# Mutating a nanobody against a nucleotidyl transferase domain

A tryptophan on a strand is the landmark of this site, which also takes in a glutamate-rich helix and nearby loops. The target is a polymerase nucleotidyl transferase domain-containing protein from the TACK group of archaea. All structures and outcomes here are a model's predictions, unverified by measurement.

Target sequence: MTENFNLKQRVAREAANLLYFGAEKEYKQAKNKAAQILGTNFLPSNLEVAVELDKIAEEKEGPTRRNRLICMRKEALQVMKLLREYKPLLIGSVWRGTIKVGSDIDIAVYTDEPEEIIEVLRNNGINVLKSNWANVNKRGETLESFHIYAQTEAKHSLEIVARKMEDYGKKRKCETFGDEIRGLKIKELEKVLQDNATQQFTPQ

Starting nanobody: DVQLVESGGGLVQPGGSLRLSCAASESIFKRYAMAWYRQGPGEQRELVAVIRRSGRIIYADSVKGRFTISRDNAKNMVYLLMSNLRPEDTAVYYCNRYLGAPWGQGTQVTVSS

The predicted pose of the binder on its target:
Amino acid sequence: MTENFNLKQRVAREAANLLYFGAEKEYKQAKNKAAQILGTNFLPSNLEVAVELDKIAEEKEGPTRRNRLICMRKEALQVMKLLREYKPLLIGSVWRGTIKVGSDIDIAVYTDEPEEIIEVLRNNGINVLKSNWANVNKRGETLESFHIYAQTEAKHSLEIVARKMEDYGKKRKCETFGDEIRGLKIKELEKVLQDNATQQFTPQ
Amino acid sequence: DVQLVESGGGLVQPGGSLRLSCAASESIFKRYAMAWYRQGPGEQRELVAVIRRSGRIIYADSVKGRFTISRDNAKNMVYLLMSNLRPEDTAVYYCNRYLGAPWGQGTQVTVSS
Repeated sequence: MTENFNLKQRVAREAANLLYFGAEKEYKQAKNKAAQILGTNFLPSNLEVAVELDKIAEEKEGPTRRNRLICMRKEALQVMKLLREYKPLLIGSVWRGTIKVGSDIDIAVYTDEPEEIIEVLRNNGINVLKSNWANVNKRGETLESFHIYAQTEAKHSLEIVARKMEDYGKKRKCETFGDEIRGLKIKELEKVLQDNATQQFTPQ
Repeated sequence: DVQLVESGGGLVQPGGSLRLSCAASESIFKRYAMAWYRQGPGEQRELVAVIRRSGRIIYADSVKGRFTISRDNAKNMVYLLMSNLRPEDTAVYYCNRYLGAPWGQGTQVTVSS
């Protein structure tokens, strides 16, 4: 029990290292490679890997990580305010407070006219780099979304995911953390920035 | 590689008409709003008209009432019917998904007496 727990934790740490340094990009592949390196068949959960990844990011990036998170949250709020009529929701690592070097600002919006999002961004001086449709398969259901890739004034990568209006209110489960992707609405993000600007949102 | 082909340009007298055509790949045509743009000599590329998948149409003020954008969903084609052409309409005309890249070669329209 204890030996298998320690080995599983070591696999989680090694998988997190592979993800942090970019040797692997997907949790499944990182876990498999880490297990192979350590000579074991024990695979940790995605959550166990994500916990180790957060620890590694804190260790490697130090105090600048907190300042960068605050900056990214403030920039996200500015963008969300431009998009207020599209029900914006801050998601991803900036919502969770688990950023690392290279993390994007991720914002979900809801509209049946996704090109309008690009219009708003460009009209407000945000550099839009590319956009495309993508499909996400979840439990046999394909969800279509329009992805917009941009860069903030501080040069952070910005991804806006436009979803159909009919999908508003649909609950979404995080494959990594295993919880509901609640995100932060504009007023919730304002409160976070006022009360505890580096507050994390991860399963307890 | 090239997913958009413009055609139908040419030399025309003021007051004349032309119809531009754009053949688009199915992946672009069926998923995006489509648009015509133009770029005159020494000018920046500017929007001329947009036709959304919903059928909603927007025209630049400079062409309202003279130009008509349309789409043929069966053929994956977008058209721009230009009427009452003026010398200032002289430009290379480009078709693309609205707000997208990259660009095709375009088709030259020259309005001259």

Numbering runs sequentially along each chain, without an antibody scheme. Residues named below 100 are the binder's, and those above are the target's. Each design mutates the incumbent, the best design so far.

## Tyrosine 98 to methionine

Q: Is this variant predicted to be a stronger binder than the incumbent, or a weaker one?

A: A weaker one. In CDR3, Tyr98 lies against the target's Glu115 and Glu119 and hydrogen bonds to the latter. Methionine lacks the ring and hydroxyl, which may be why the model cannot place this variant reliably.

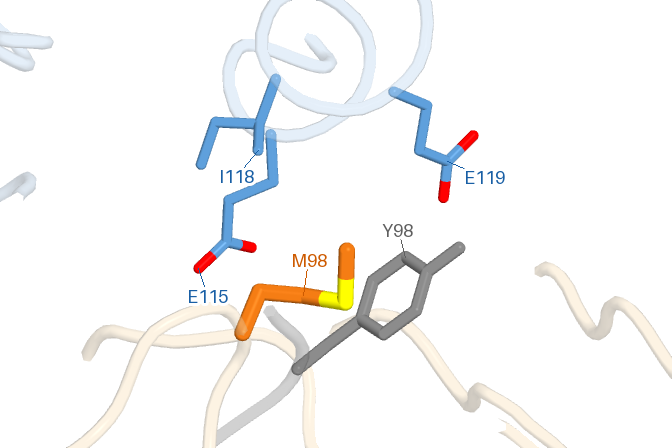
Tyrosine 98 to methionine near Glu115, Ile118 and Glu119, with the old side chain gray, the new one orange and target residues blue. Each close-up shows one of several predicted models, with close polar atoms joined by dashes; the text counts only contacts that most of the models share.

## Tyrosine 32 to tryptophan, alanine 33 to proline

Q: Does this pair weaken or strengthen predicted binding?

A: It weakens it, leaving the pose uncertain. In CDR1, Tyr32 touches the target's Trp133 and Phe146 and hydrogen bonds to the Trp133 backbone, while Ala33's backbone bonds to Glu115. Tryptophan is bulkier and proline has no amide hydrogen, so either could be responsible.

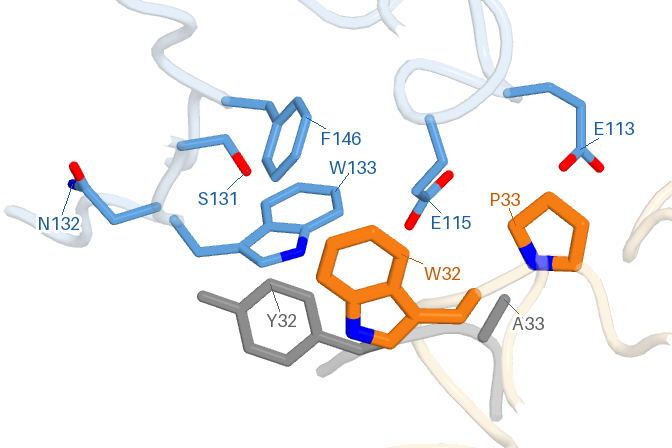
Tyrosine 32 to tryptophan and alanine 33 to proline, near Glu115, Trp133 and Phe146.

## Arginine 52 to tyrosine, leucine 99 to aspartate

Q: Tighter or looser predicted binding after these mutations?

A: Tighter, and both enter the incumbent. In CDR2, position 52 trades salt bridges with Glu113 and Glu119 for ring contact with Glu113 and Glu115. In CDR3, Asp99 keeps leucine's contact with Ile118 and adds a salt bridge to the target's Arg122. Either change may supply the gain.

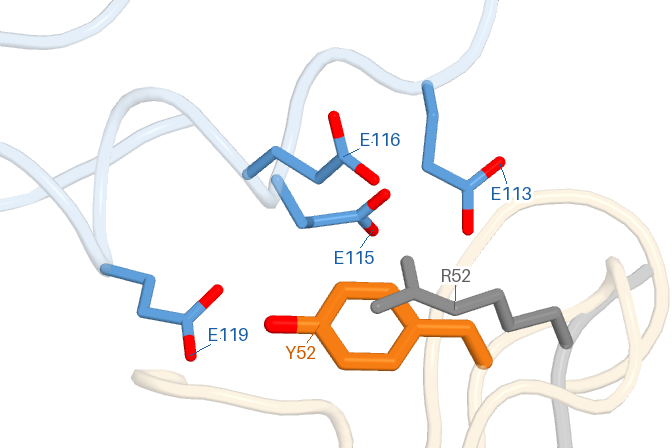
Arginine 52 to tyrosine, near Glu113, Glu115 and Glu119.

## Arginine 56 to tyrosine

Q: Should we expect a stronger binder or a weaker one?

A: A much weaker one, with no dependable pose. Arg56 in CDR2 forms a salt bridge with Glu119, and a neutral ring probably cannot replace that charge beside the acidic helix.

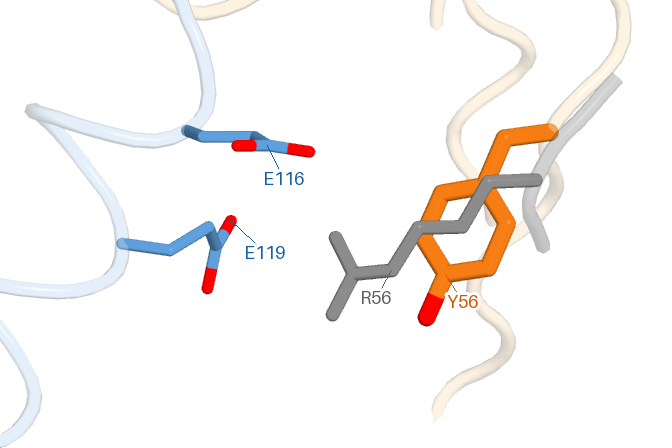
Arginine 56 to tyrosine, near Glu116 and Glu119.

## Arginine 31 to phenylalanine, aspartate 99 to phenylalanine

Q: Do these mutations weaken or strengthen modelled binding?

A: They strengthen it, and both are kept. Phe31 in CDR1 retains the backbone hydrogen bond and contact with Trp133 but gives up a salt bridge to Glu144. Phe99 also forfeits its salt bridge, spreading instead across Glu115, Ile118, Glu119 and Arg122. Meanwhile Arg56 gains a bridge to Glu113, and Tyr52 leaves Glu115. Burying more surface may outweigh the lost charge pairs.

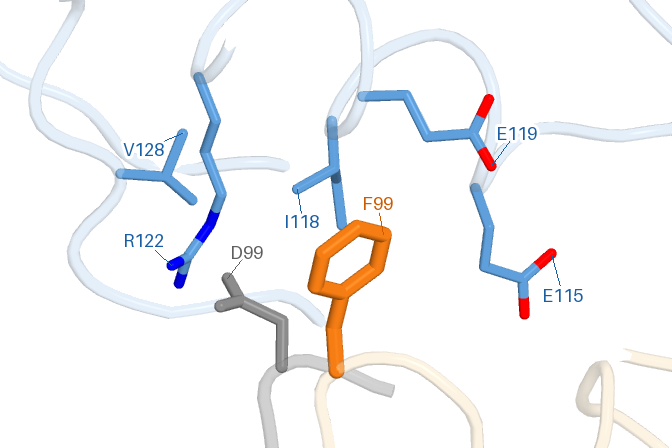
Aspartate 99 to phenylalanine, near Glu115, Ile118, Glu119 and Arg122.

## Serine 54 to tyrosine

Q: Is binding predicted to be tighter or looser?

A: Tighter, making this the incumbent. Ser54 in CDR2 hydrogen bonds to Glu113, whereas tyrosine rests against Asp112 in the same target loop. Tyr32 also picks up Asn132. The broader contact seems worth more than the hydrogen bond.

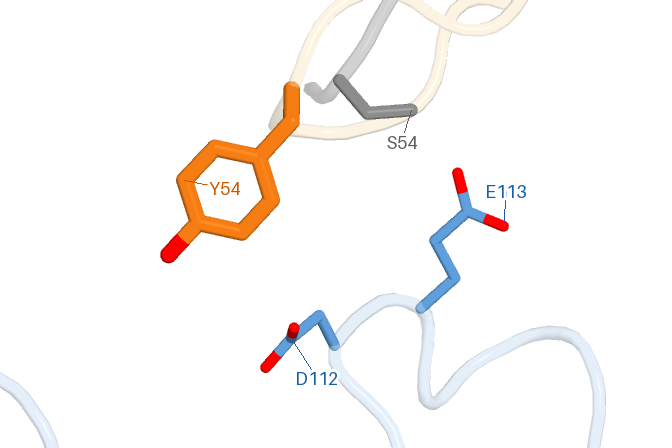
Serine 54 to tyrosine, near Asp112 and Glu113.

## Tyrosine 54 to serine, tyrosine 98 to arginine

Q: Which better describes this variant in the model, a stronger binder or a weaker one?

A: A far weaker one, without a trustworthy pose. It removes the ring beside Asp112 and the ring on Glu115 and Glu119. Restoring serine undoes the previous gain, but the size of the drop suggests that Arg98 hurts too, despite its acidic neighbors.

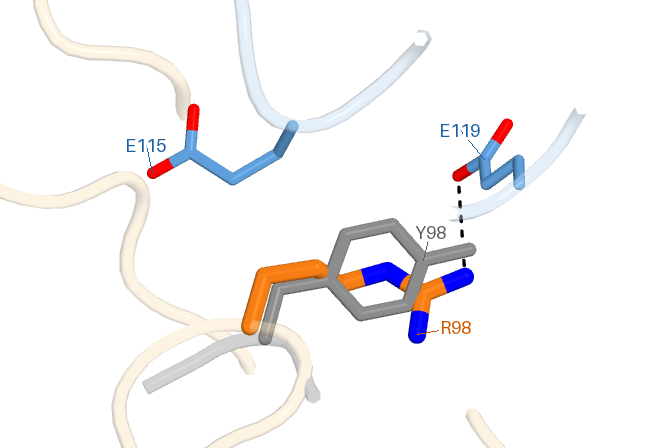
Tyrosine 98 to arginine, near Glu115 and Glu119.

## Phenylalanine 31 to lysine

Q: Does lysine weaken or strengthen computed binding?

A: It weakens it. Lys31 keeps the Trp133 contacts and regains the Glu144 salt bridge, but the pose shifts. Tyr52 moves from Glu113 and Glu116 to Glu115, Ala33 loses its close fit with Glu115, and Tyr98 reaches Ile118 and Arg122. A ring beside Trp133 apparently seats the binder better than a charge does.

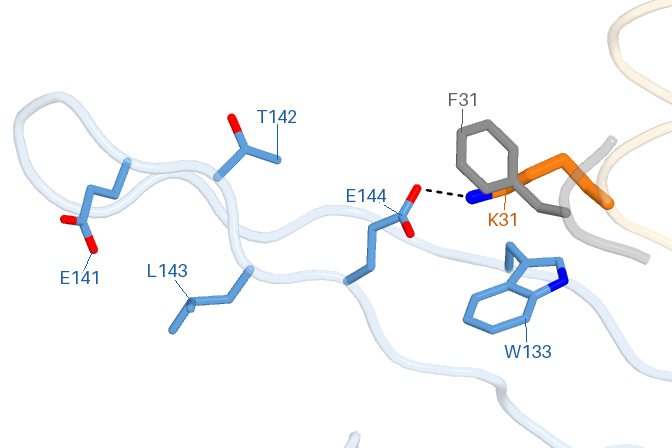
Phenylalanine 31 to lysine, near Trp133 and Glu144.

## Tyrosine 52 to alanine, arginine 56 to leucine

Q: Tighter or looser binding, as modelled?

A: Much looser, and the placement becomes unreliable. Tyr52 lies along Glu113 and Glu116 and hydrogen bonds to Glu119, while Arg56 bridges to Glu113 and Glu116. These nonpolar replacements can make none of those polar bonds, though their separate costs are unknown.

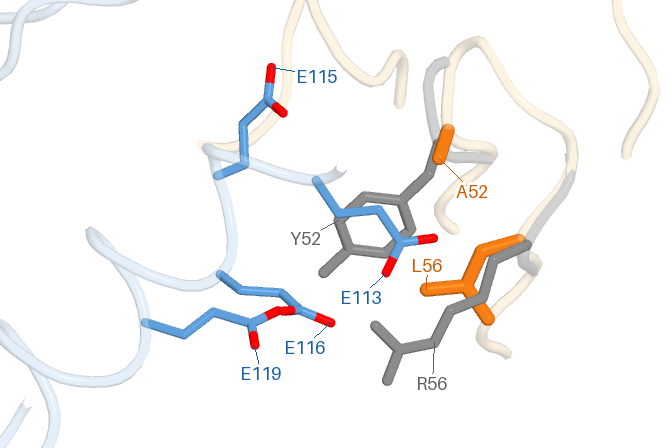
Tyrosine 52 to alanine and arginine 56 to leucine, laid onto the earlier pose near Glu113, Glu116 and Glu119.

## Tyrosine 98 to histidine

Q: Is the expected result a stronger binder or a weaker one?

A: A far weaker one, with no settled pose. Histidine is aromatic and can hydrogen bond, but it is shorter. Like methionine and arginine, it probably cannot reproduce tyrosine's fit across Glu115 and Glu119.

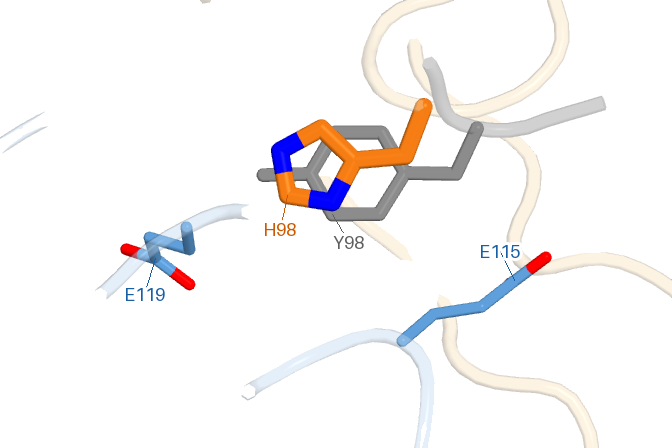
Tyrosine 98 to histidine, near Glu115 and Glu119.

## Phenylalanine 31 to isoleucine, alanine 33 to isoleucine

Q: Do the isoleucines weaken or strengthen predicted binding?

A: They weaken it greatly, and the model finds no convincing arrangement. Phe31 sits against Trp133 and Ala33 against Glu115, each with a backbone hydrogen bond. Branched side chains may lose the aromatic contact at 31, crowd position 33, or both.

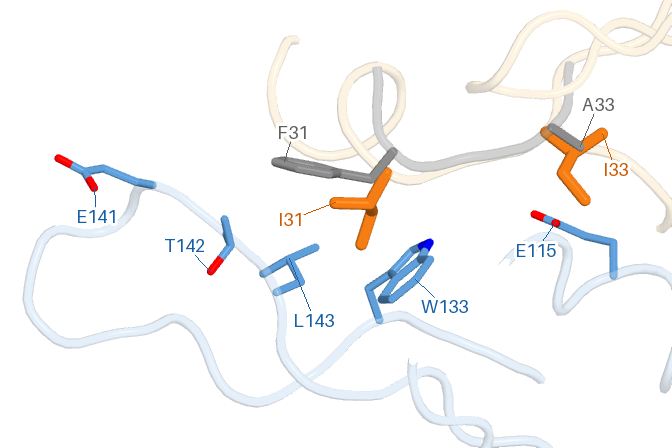
Phenylalanine 31 and alanine 33 to isoleucine, laid onto the earlier pose near Glu115 and Trp133.

## Arginine 56 to tryptophan

Q: Tighter or looser in the prediction?

A: Far looser, with the pose in doubt. Tryptophan cannot form arginine's salt bridges to Glu113 and Glu116. Together with the tyrosine and leucine variants, this points to a need for positive charge here.

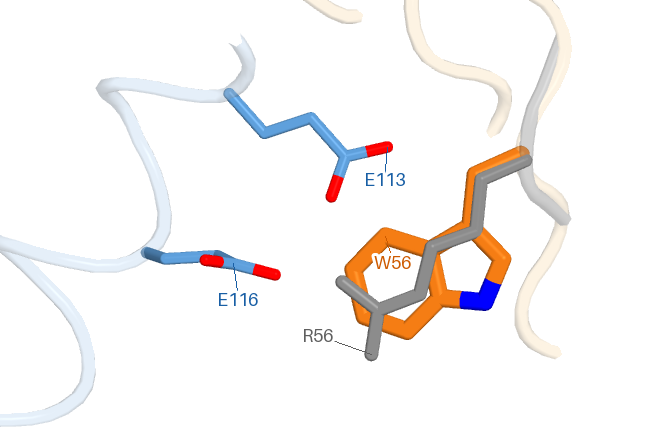
Arginine 56 to tryptophan, laid onto the earlier pose near Glu113 and Glu116.

## Alanine 33 to glycine

Q: Does the model give a stronger binder or a weaker one?

A: A much weaker one. The backbone bond to Glu115 survives, but the methyl group's contact goes. Phe31 also stops resting on Trp133 and Arg56 loses Glu113, although Tyr52 gains Glu115 and Tyr98 gains Ile118 and Arg122. Alanine's snug fit and stiffer backbone may hold the surrounding contacts in place.

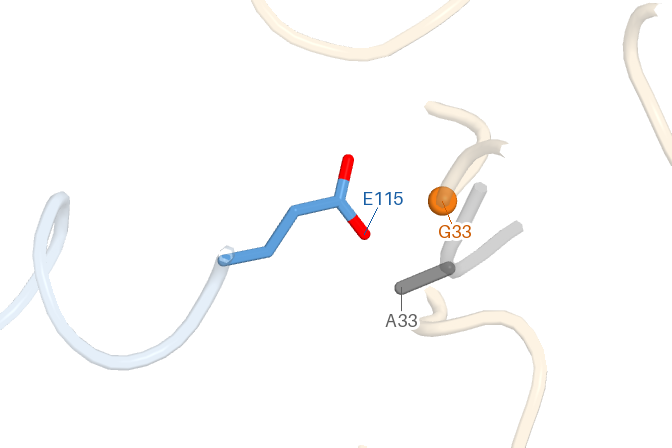
Alanine 33 to glycine, near Glu115.

## Phenylalanine 31 to aspartate, phenylalanine 99 to arginine

Q: Is this pair expected to weaken or strengthen binding?

A: To weaken it sharply, leaving no credible pose. The rings against Trp133 and against Ile118, Glu119 and Arg122 both disappear. Like charges may also repel, Asp31 near the target's Glu144 and Arg99 near its Arg122.

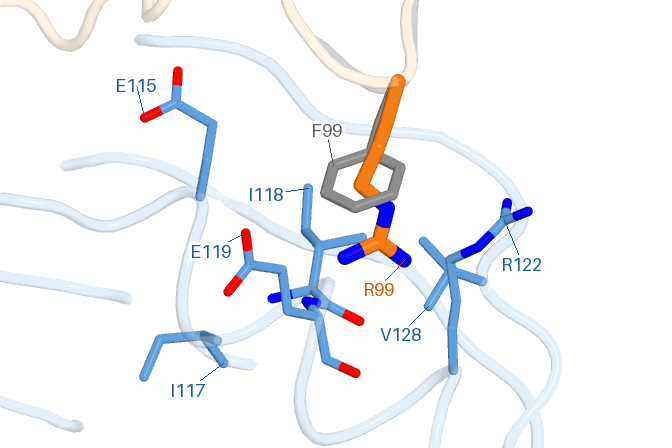
Phenylalanine 99 to arginine, laid onto the earlier pose near Ile118, Glu119 and Arg122.

## Arginine 53 to serine, arginine 97 to lysine

Q: Tighter or looser computed binding after these changes?

A: Much looser, and the binder's position is unclear. Arg53 in CDR2 only grazes Trp133, while Arg97 in CDR3 hydrogen bonds to the Ser131 backbone. These light contacts hardly explain so large a loss.

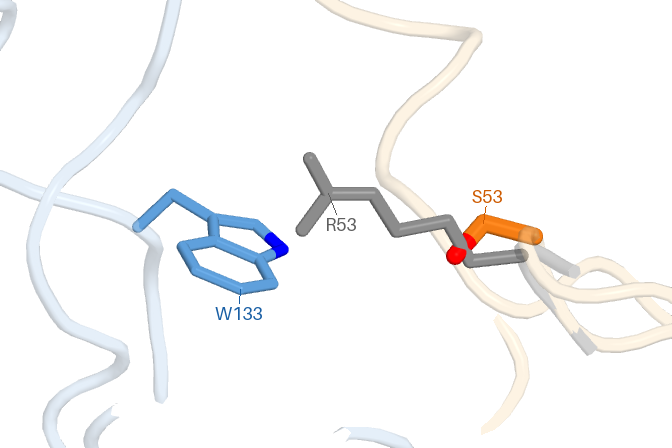
Arginine 53 to serine, laid onto the earlier pose near Trp133.

## Isoleucine 58 to lysine

Q: Is the lysine variant a stronger predicted binder or a weaker one?

A: A stronger one, and it becomes the incumbent. Ile58 in CDR2 makes no lasting target contact, whereas lysine forms a salt bridge with Glu119. It likely helps by adding a complementary charge without sacrificing a contact.

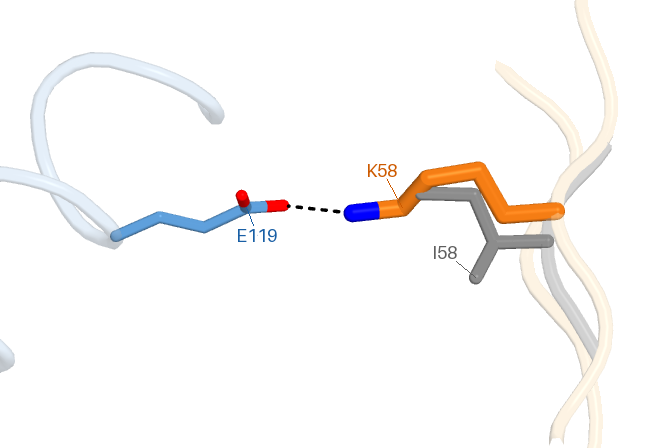
Isoleucine 58 to lysine, near Glu119.

## Phenylalanine 31 to tyrosine, tyrosine 32 to leucine

Q: Does this combination weaken or strengthen modelled binding?

A: It weakens it severely, and no firm pose emerges. Position 31 merely adds a hydroxyl beside Trp133. Position 32 loses the ring that touches Asn132, Trp133 and Phe146, along with the hydroxyl suited to bonding with the Trp133 backbone. Leucine is the likelier cause, but neither mutation is tested alone.

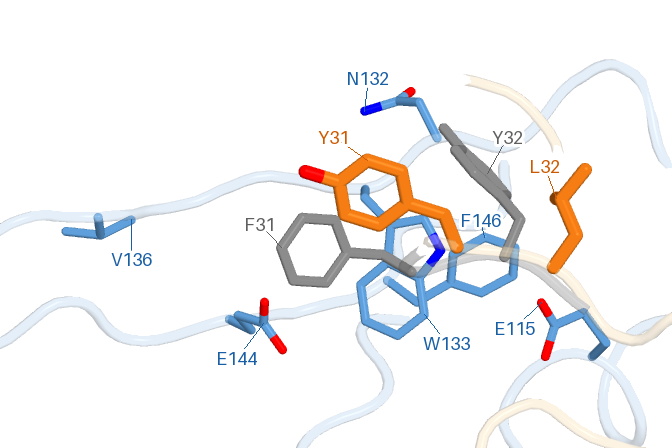
Phenylalanine 31 to tyrosine and tyrosine 32 to leucine, near Asn132, Trp133 and Phe146.

## What the predictions favor

The best design carries arginine 31 to phenylalanine, arginine 52 to tyrosine, serine 54 to tyrosine, isoleucine 58 to lysine and leucine 99 to phenylalanine. It is predicted to bind far better than the start, with a confidently modelled interface.

Final nanobody: DVQLVESGGGLVQPGGSLRLSCAASESIFKFYAMAWYRQGPGEQRELVAVIYRYGRIKYADSVKGRFTISRDNAKNMVYLLMSNLRPEDTAVYYCNRYFGAPWGQGTQVTVSS

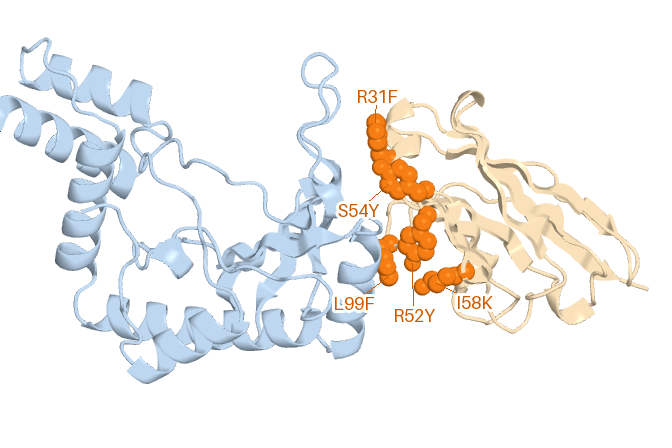
The final complex, with the target pale blue, the binder pale orange and side chains that differ from the start as orange spheres.

Around the target's Trp133, the predictions favor the aromatic rings of Phe31 and Tyr32, with Arg53 bridging to Glu144 and Arg97 bonding to Ser131. Against Glu115, they favor a small alanine at 33 and tyrosine at 98. The acidic loop and helix suit a mixture of rings and positive charge: Tyr52 and Tyr54 provide surface, Arg56 pairs with Glu113 and Glu116, and Lys58 pairs with Glu119. Phe99 covers Ile118 and its neighbors.

The predictions argue against neutralizing Arg56, replacing Tyr98 or shrinking Ala33 to glycine, and bulkier residues at 33 look risky. They also warn against trading a well-seated ring for a charge simply because a salt bridge is within reach.